The target is a chaperone DnaJ C-terminal domain-containing protein from a marine sediment metagenome: MGEGETGARGGSSGNLYITLSALTHQFFTRDGDNILYELAINFAEAALGTEVKVPTLDGEVKLKITAGCQTGKVFQFKNKGISHLHRSGRGDQLVTLRIVTPDKLTKEQRQLFQELANSLNPAKSR

The starting binder is a nanobody (VHH): EVQLVESGGGLVQAGGSLRLSCVASGIIVSEVLMAWYRQPPGNERDWVATIWQDALSYADSVKGRFTVSRDNAKNTLYLQMNSLEPEDTATYYCWDGRRHIWGQGTLVTVSS

Predicted starting complex, target first:
Amino acid sequence: MGEGETGARGGSSGNLYITLSALTHQFFTRDGDNILYELAINFAEAALGTEVKVPTLDGEVKLKITAGCQTGKVFQFKNKGISHLHRSGRGDQLVTLRIVTPDKLTKEQRQLFQELANSLNPAKSR
Amino acid sequence: EVQLVESGGGLVQAGGSLRLSCVASGIIVSEVLMAWYRQPPGNERDWVATIWQDALSYADSVKGRFTVSRDNAKNTLYLQMNSLEPEDTATYYCWDGRRHIWGQGTLVTVSS
């Protein structure tokens, strides 16, 4: 029966979002033989650059995040997906970057952010 | 709150076998990527095996000797270790890939 399994037509994201909002906090989702992974880093890591360990089916892989990267950047880990059923090789793992901002700050962190905000927006300084 | 408790470690002679268990609470092991890692004395932690849905993966050093599995009714992850070698001596950790939570570990010592 169809390879899409109704999934192609019913695979639109809308229905899954409603069902998954309470049930899934997984970092991994599956799309055929590919694995989709959302990587969250804070904005300081994105601005400065960082190196993170990303889980894969084959353990952790170090990923270098260059300074100035943006939300939505996709990193491809070739052959780190699901093994193909009747042919050699594997799909890939696609790592999508999400830059997050903190929702709670310590007193020290708030002061640092204020100083940074002033520095990045000197529009009124003449 | 996620908690992982490993057990089953001990002293075993080379060529022997052990089965490690990891009892989980706060997660459902069939719904998340779960893995075994090990940390040899004085070394960094190394990946051993992963189970996610119906996908299994093993480090090259343990392929054919180790088997990861789970019992969904007991919410427990297993690592069957056969043909043990002294190089398999390590503290073995269960790991939850969603929240990056580690258990406390269980020590496996393989004597020659």

The site includes a target stretch from H25 to R30, containing the aromatic F27 and F28, and another from K53 to E60, where P55 and L57 sit among charged residues. Target I35, I82 and R90 complete it. The nanobody meets the first stretch with L33 in CDR1, W52 and D54 in CDR2, and R98 in CDR3. It meets the second with much of CDR2, framework Y37 and W47, and CDR3's W95 and H100. Numbering is sequential along each chain and follows no antibody scheme.

All structures and outcomes here are computed predictions, unverified by experiment. Each step mutates the current lead, initially the starting binder, and only improvements are carried forward.

We begin with E31D/L33H/G97L/R98K. Binder L33 rests on target F28 and R98 on target H25 and F27, while E31 and G97 make no lasting contact. Predicted engagement of the target wanes sharply, and the variant has no reliable placement. A polar histidine may suit F28 poorly, or leucine may strain CDR3 where glycine allowed flexibility, but the mutations cannot be judged separately.

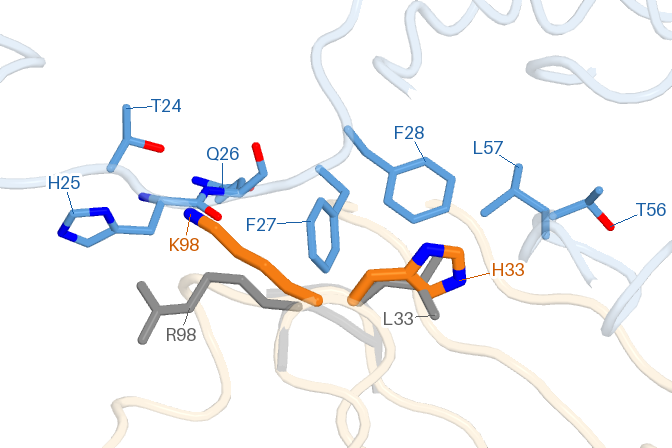
R98K and L33H near target H25, F27 and F28, with old side chains in gray, new ones in orange and target residues in blue. Here and below, any dashes link polar atoms that lie close in one sampled model; a bond that most other predictions lack is treated as absent in the text.

Next is T50Q in CDR2. The threonine lies against target L57 and hydrogen bonds to its backbone. The mutation is predicted to weaken binding greatly, and no convincing complex forms. Glutamine can also hydrogen bond, but its polar group sits farther out, probably too far for this close approach.

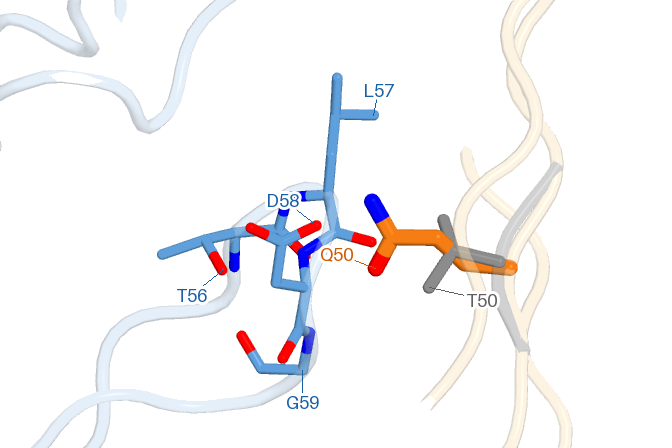
T50Q beside target T56, L57, D58 and G59.

In W52E/D54E/G97M/R98W, the binder's W52 starts out spread over target F28, T29, R30, I35 and L57. D54 forms a salt bridge with target R30, R98 touches target H25 and F27, and G97 has no steady partner. The variant shows far poorer predicted binding and no dependable pose. Replacing a broad aromatic ring with a charge on a largely hydrophobic patch is a plausible cause, though it is not isolated.

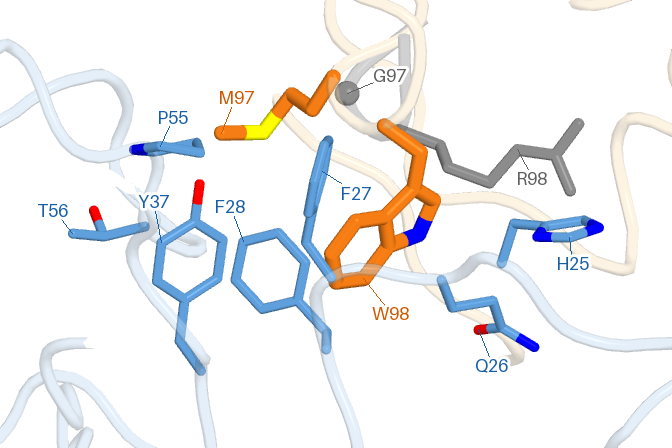
R98W and G97M near target H25, F27, F28 and P55.

L33I changes only the branching of the CDR1 side chain that rests on target F28. Set against the current lead, its predicted binding is about the same. Isoleucine still reaches F28, so either shape seems acceptable in this setting. The lead keeps leucine.

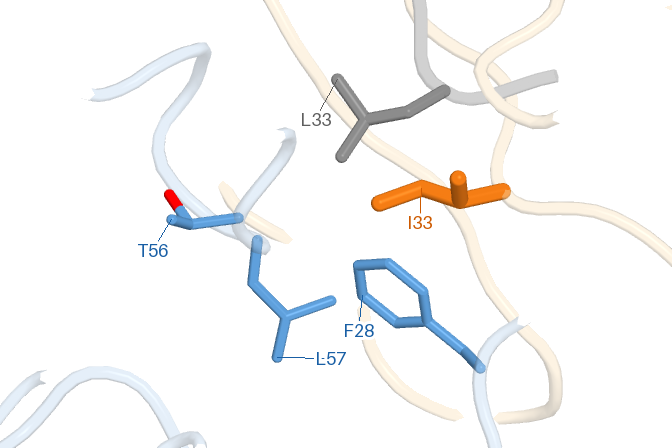
L33I with target F28, T56 and L57.

T50V replaces the hydroxyl of the threonine bonded to the target's L57 backbone with a methyl group. Modelled engagement falls steeply, and the binder finds no clear position. Valine has nearly the same shape as threonine, so the likely loss is the hydrogen bond. Together with T50Q, this suggests a need for a polar group at short reach.

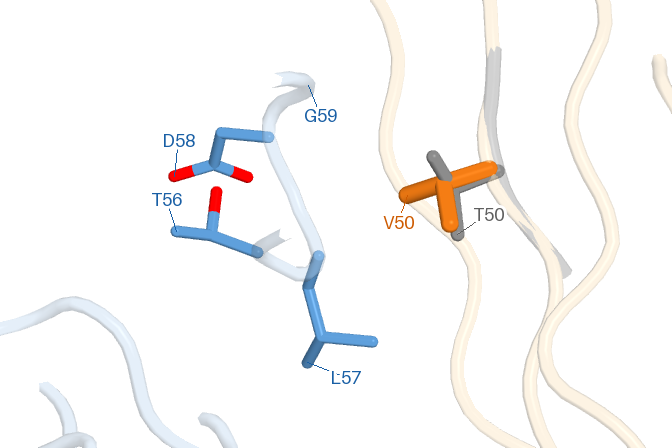
T50V beside target T56 through G59.

R98T shortens the CDR3 residue lying on target H25 and F27 and removes its charge. This is predicted to strengthen binding, and the variant becomes the current lead. Threonine touches target H25 and Q26, while binder W52 loses contact with target L57. The contacts do not clearly explain the gain, although a long cation with no acidic partner may have been costly here.

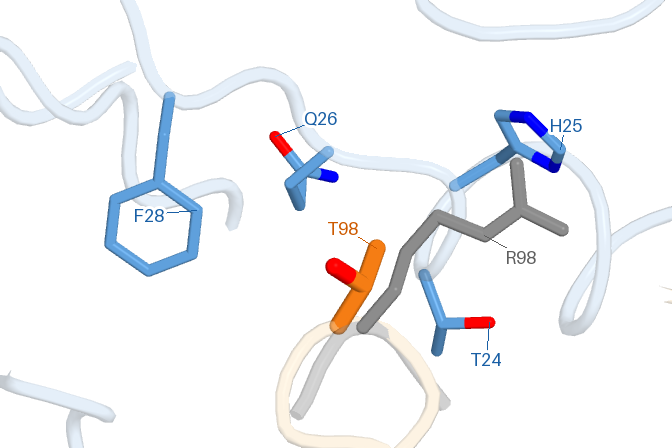
R98T near target H25, Q26 and F28.

T50Q now returns with T98 in place, again replacing the threonine that touches target L57 and bonds to its backbone. The variant shows much poorer predicted binding, once more without a credible pose. The change in CDR3 does not appear to relax the requirement at position 50.

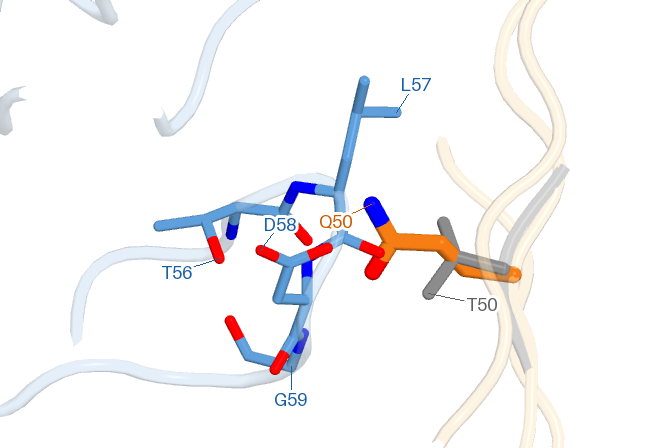
T50Q alongside target L57 and its neighbours T56, D58 and G59.

H100R alters a CDR3 histidine that sits on target P55. Compared with the current lead, its predicted binding is superior, and R100 is carried forward. The binder shifts, and the arginine lies along target K53, hydrogen bonds to its backbone and forms a salt bridge with target E60. Its length and charge probably let it reach partners that histidine could not. Unlike the arginine removed from position 98, this one has an acid to pair with.

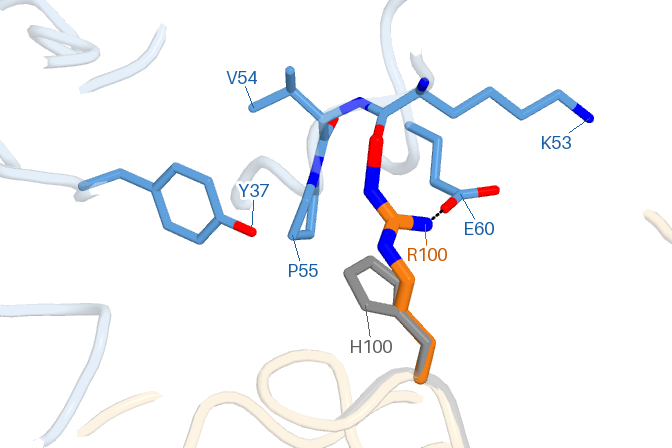
H100R among target K53, P55 and E60.

The next step is S30Y/D54V/S57N/R100N. Binder S30 has no regular contact, D54 pairs with target R30, and R100 holds target K53 and E60. S57 touches target L57 and hydrogen bonds to its backbone and to target D58. Predicted engagement drops heavily. In a shifted pose, N57 preserves the serine's interactions, but Y30, V54 and N100 make no stable contact. Losing both salt bridges is a likely reason, though their shares cannot be separated.

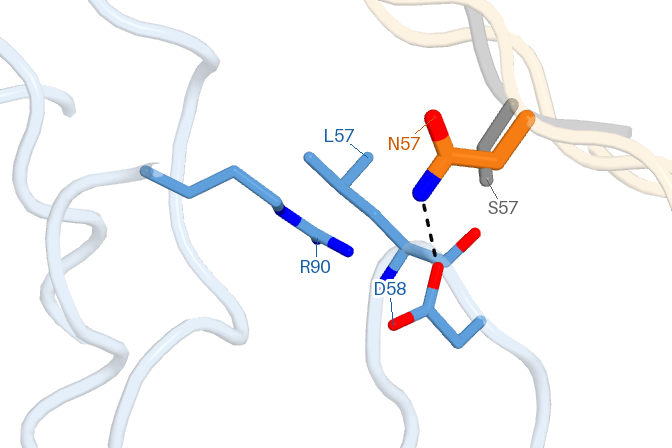
S57N with target L57, D58 and R90.

E31S/Q53E/S57V/T98F touches every CDR. Binder E31 only grazes target Q26, and Q53 grazes target R30. S57 has its hydrogen bonds to target L57 and D58, and T98 now leans on target F27. The combination is predicted to strengthen binding, and all its mutations enter the current lead.

F98 spreads across target Q26, F27 and F28. V57 gives up the hydrogen bonds and nestles against target L57 and R90, while S31 and E53 have no steady partners. Elsewhere, binder Y37 gains a hydrogen bond to the target's E60 backbone, W52 trades target T29 and R30 for L57, and A55 loosens from target L57. Better nonpolar packing at positions 57 and 98 is a reasonable explanation, but no single mutation can be credited.

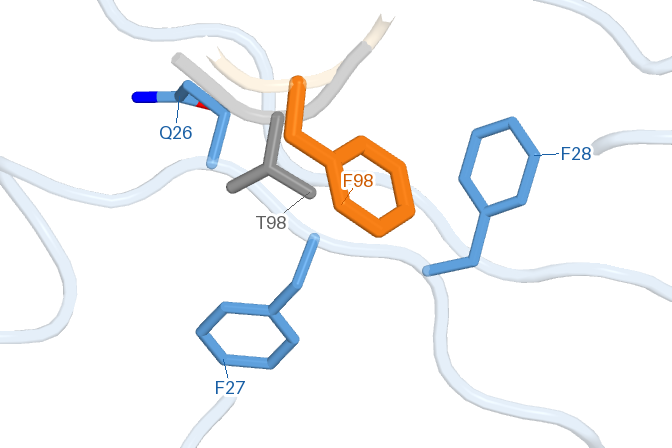
T98F beside target Q26, F27 and F28.

W52V shrinks the CDR2 residue that now covers target F28, I35, L57 and I82. The variant shows far poorer predicted binding and cannot be placed with confidence. Valine is hydrophobic but probably too small to span this patch. That also fits the earlier loss with glutamate at this position.

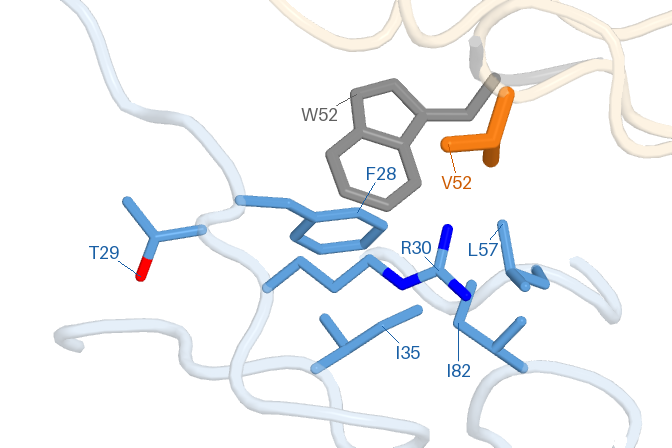
W52V facing target F28, I35, L57 and I82.

A55S adds a hydroxyl to a CDR2 residue that just brushes target L57 and I82. Its predicted binding is essentially indistinguishable from that of the current lead, which keeps alanine. Serine stays equally peripheral. The salt bridge from binder D54 to target R30 disappears without evident cost, suggesting that it contributes little here.

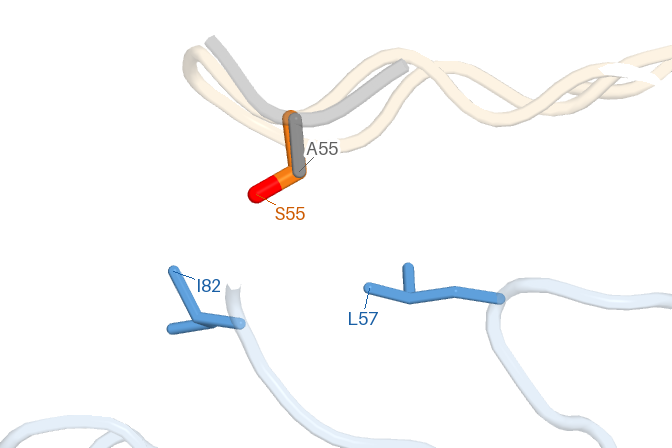
A55S near target L57 and I82.

Now consider V57A/G97F/F98L/R99E. Binder V57 contacts target L57 and R90, and F98 covers target Q26 to F28. G97 and R99 merely skim target P55 and H25, respectively. Computed engagement declines sharply. The pose shifts and F97 reaches P55, but A57 loses R90, and L98 and E99 have no lasting contact. Binder Y37 loses its hydrogen bond, and although W47 gains one to the target's L57 backbone, W52 moves off that residue toward target T29 and R30. The new contacts apparently cannot replace the lost packing.

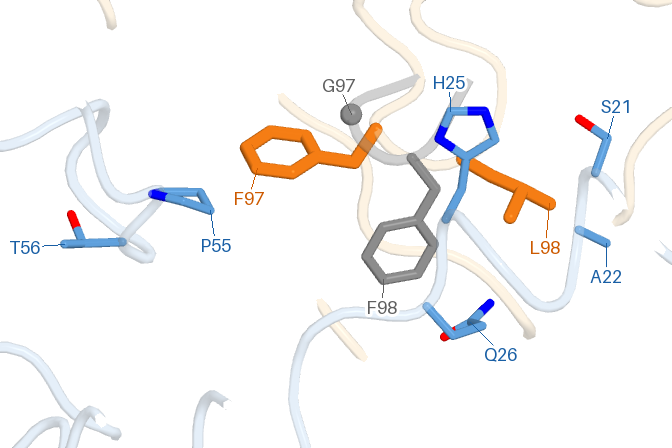
F98L and G97F near target H25, Q26 and P55.

I28T makes a CDR1 residue with no steady target contact more polar. It is predicted to leave binding about unchanged and is not kept. Threonine also stays clear of the target, which probably explains the indifference.

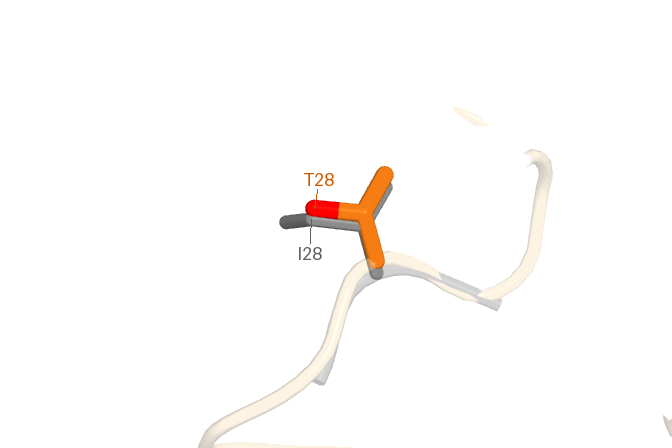
I28T, with no target residue close enough to draw.

L33I is tried again, changing the leucine on target F28 in a lead that now carries F98. The variant shows much poorer predicted binding. Isoleucine still touches F28, but binder F98 loses target Q26 and F28, and W52 picks up target T29 and R30. Since L33 and F98 share F28, the altered branching may disturb their joint fit. A mutation tolerated in one background can be costly in another.

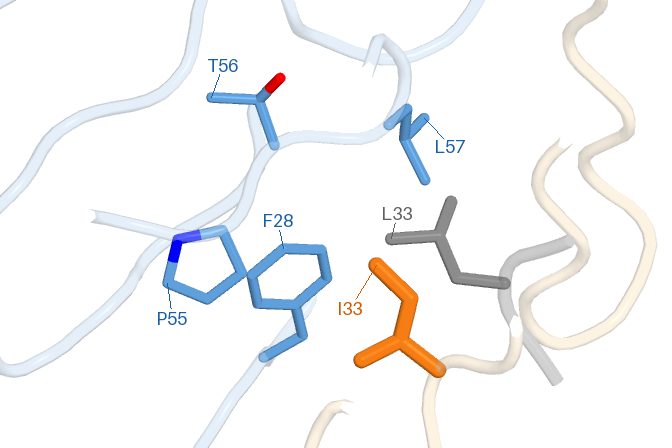
L33I next to target F28, P55 and L57.

G97K/F98L/R99Y/R100K rewrites a run of CDR3. F98 covers target Q26 to F28, R100 holds target K53 and E60, and G97 and R99 lightly touch target P55 and H25. Against the current lead, predicted binding is far inferior, with no trustworthy pose. Leucine lacks the flat ring, and lysine keeps arginine's charge without its broad hydrogen-bonding group. Either could matter, as could losing the glycine.

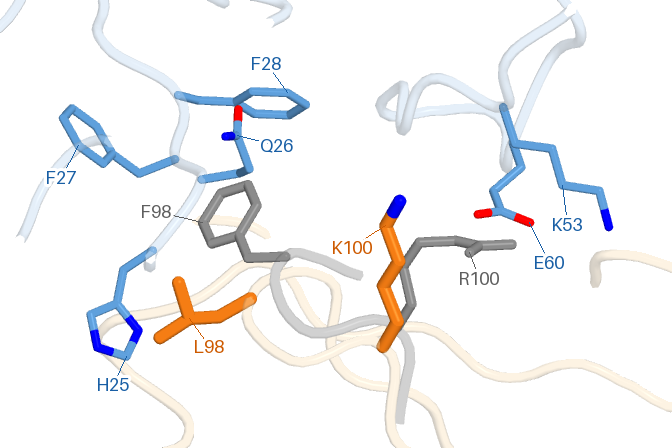
F98L and R100K with target Q26, F27, F28, K53 and E60.

V57L lengthens the binder side chain lying against target L57 and R90. Predicted engagement weakens greatly. The leucine keeps both partners and binder W47 gains a hydrogen bond to the target's L57 backbone, but binder Y37 loses its bond to target E60 and F98 leaves target Q26. The extra bulk may nudge the binder enough to spoil distant contacts.

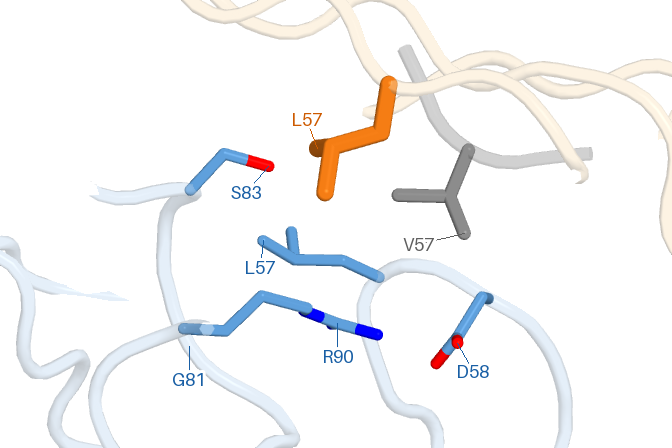
V57L near target L57, D58 and R90.

L33F puts an aromatic ring in place of the leucine on target F28. This is predicted to weaken binding severely. F33 touches both F28 and target L57, and binder W47 also reaches L57, yet binder Y37 loses its hydrogen bond and F98 loses target Q26. As with isoleucine in this lead, a different shape at position 33 seems to unsettle F98.

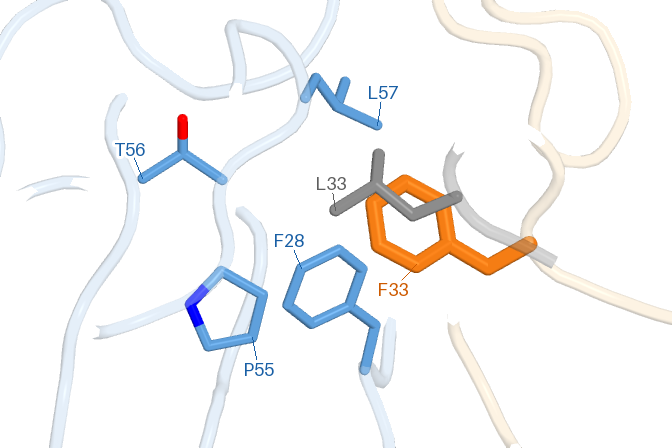
L33F among target F28, P55 and L57.

In L33V/A55I/F98Y/R100M, the residues replaced are L33 on target F28, A55 at the edge of target L57 and I82, F98 across target Q26 to F28, and R100 on target K53 and E60. The variant shows far poorer predicted binding. V33 keeps F28, and I55 takes up I82 as binder W52 leaves it and gains target T29 and R30. Y98 retains only F27, and M100 settles on target P55. Binder W95 gains a hydrogen bond to E60, but this probably cannot offset the lost salt bridge and reduced aromatic packing.

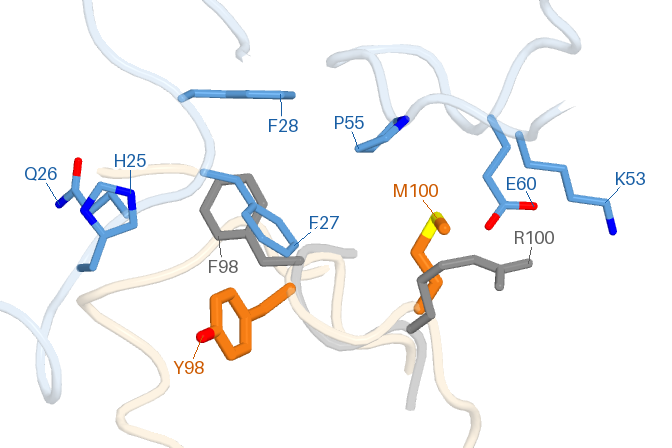
F98Y and R100M with target F27, F28, K53, P55 and E60.

The best design overall is the lead reached through R98T, H100R and E31S/Q53E/S57V/T98F. It is predicted to bind far better than the start, with moderate confidence in the modelled interface.

Its sequence is: EVQLVESGGGLVQAGGSLRLSCVASGIIVSSVLMAWYRQPPGNERDWVATIWEDALVYADSVKGRFTVSRDNAKNTLYLQMNSLEPEDTATYYCWDGFRRIWGQGTLVTVSS

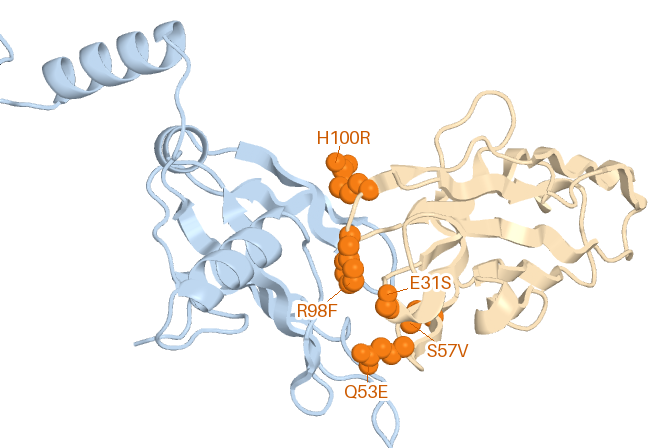
The whole final complex, with the target in pale blue, the binder in pale orange and side chains that differ from the start as orange spheres.

The predictions favor a binder that covers the target's hydrophobic surface with closely fitted side chains. They favor a large aromatic, W52, across target F28, I35, L57 and I82, and leucine at position 33 on target F28. F98 on target Q26 to F28 and the compact V57 against target L57 and R90 belong to the best design, though they arrived together. The best-supported polar contacts are the short hydroxyl side chain of T50 at the target's L57 backbone and the long cation of R100 reaching target E60. Framework Y37 and W47 support these along target D58 to E60.

The predictions disfavor shrinking W52, lengthening T50 or removing its hydroxyl, enlarging V57, and reshaping L33 once F98 is present. Replacing G97, or the lead's F98 or R100, also fares badly, though only combinations test this. Binder positions 28 and 55 tolerate the small polar residues tried, and the D54 salt bridge appears dispensable. A new contact seems to help only when the rest of the interface keeps its fit.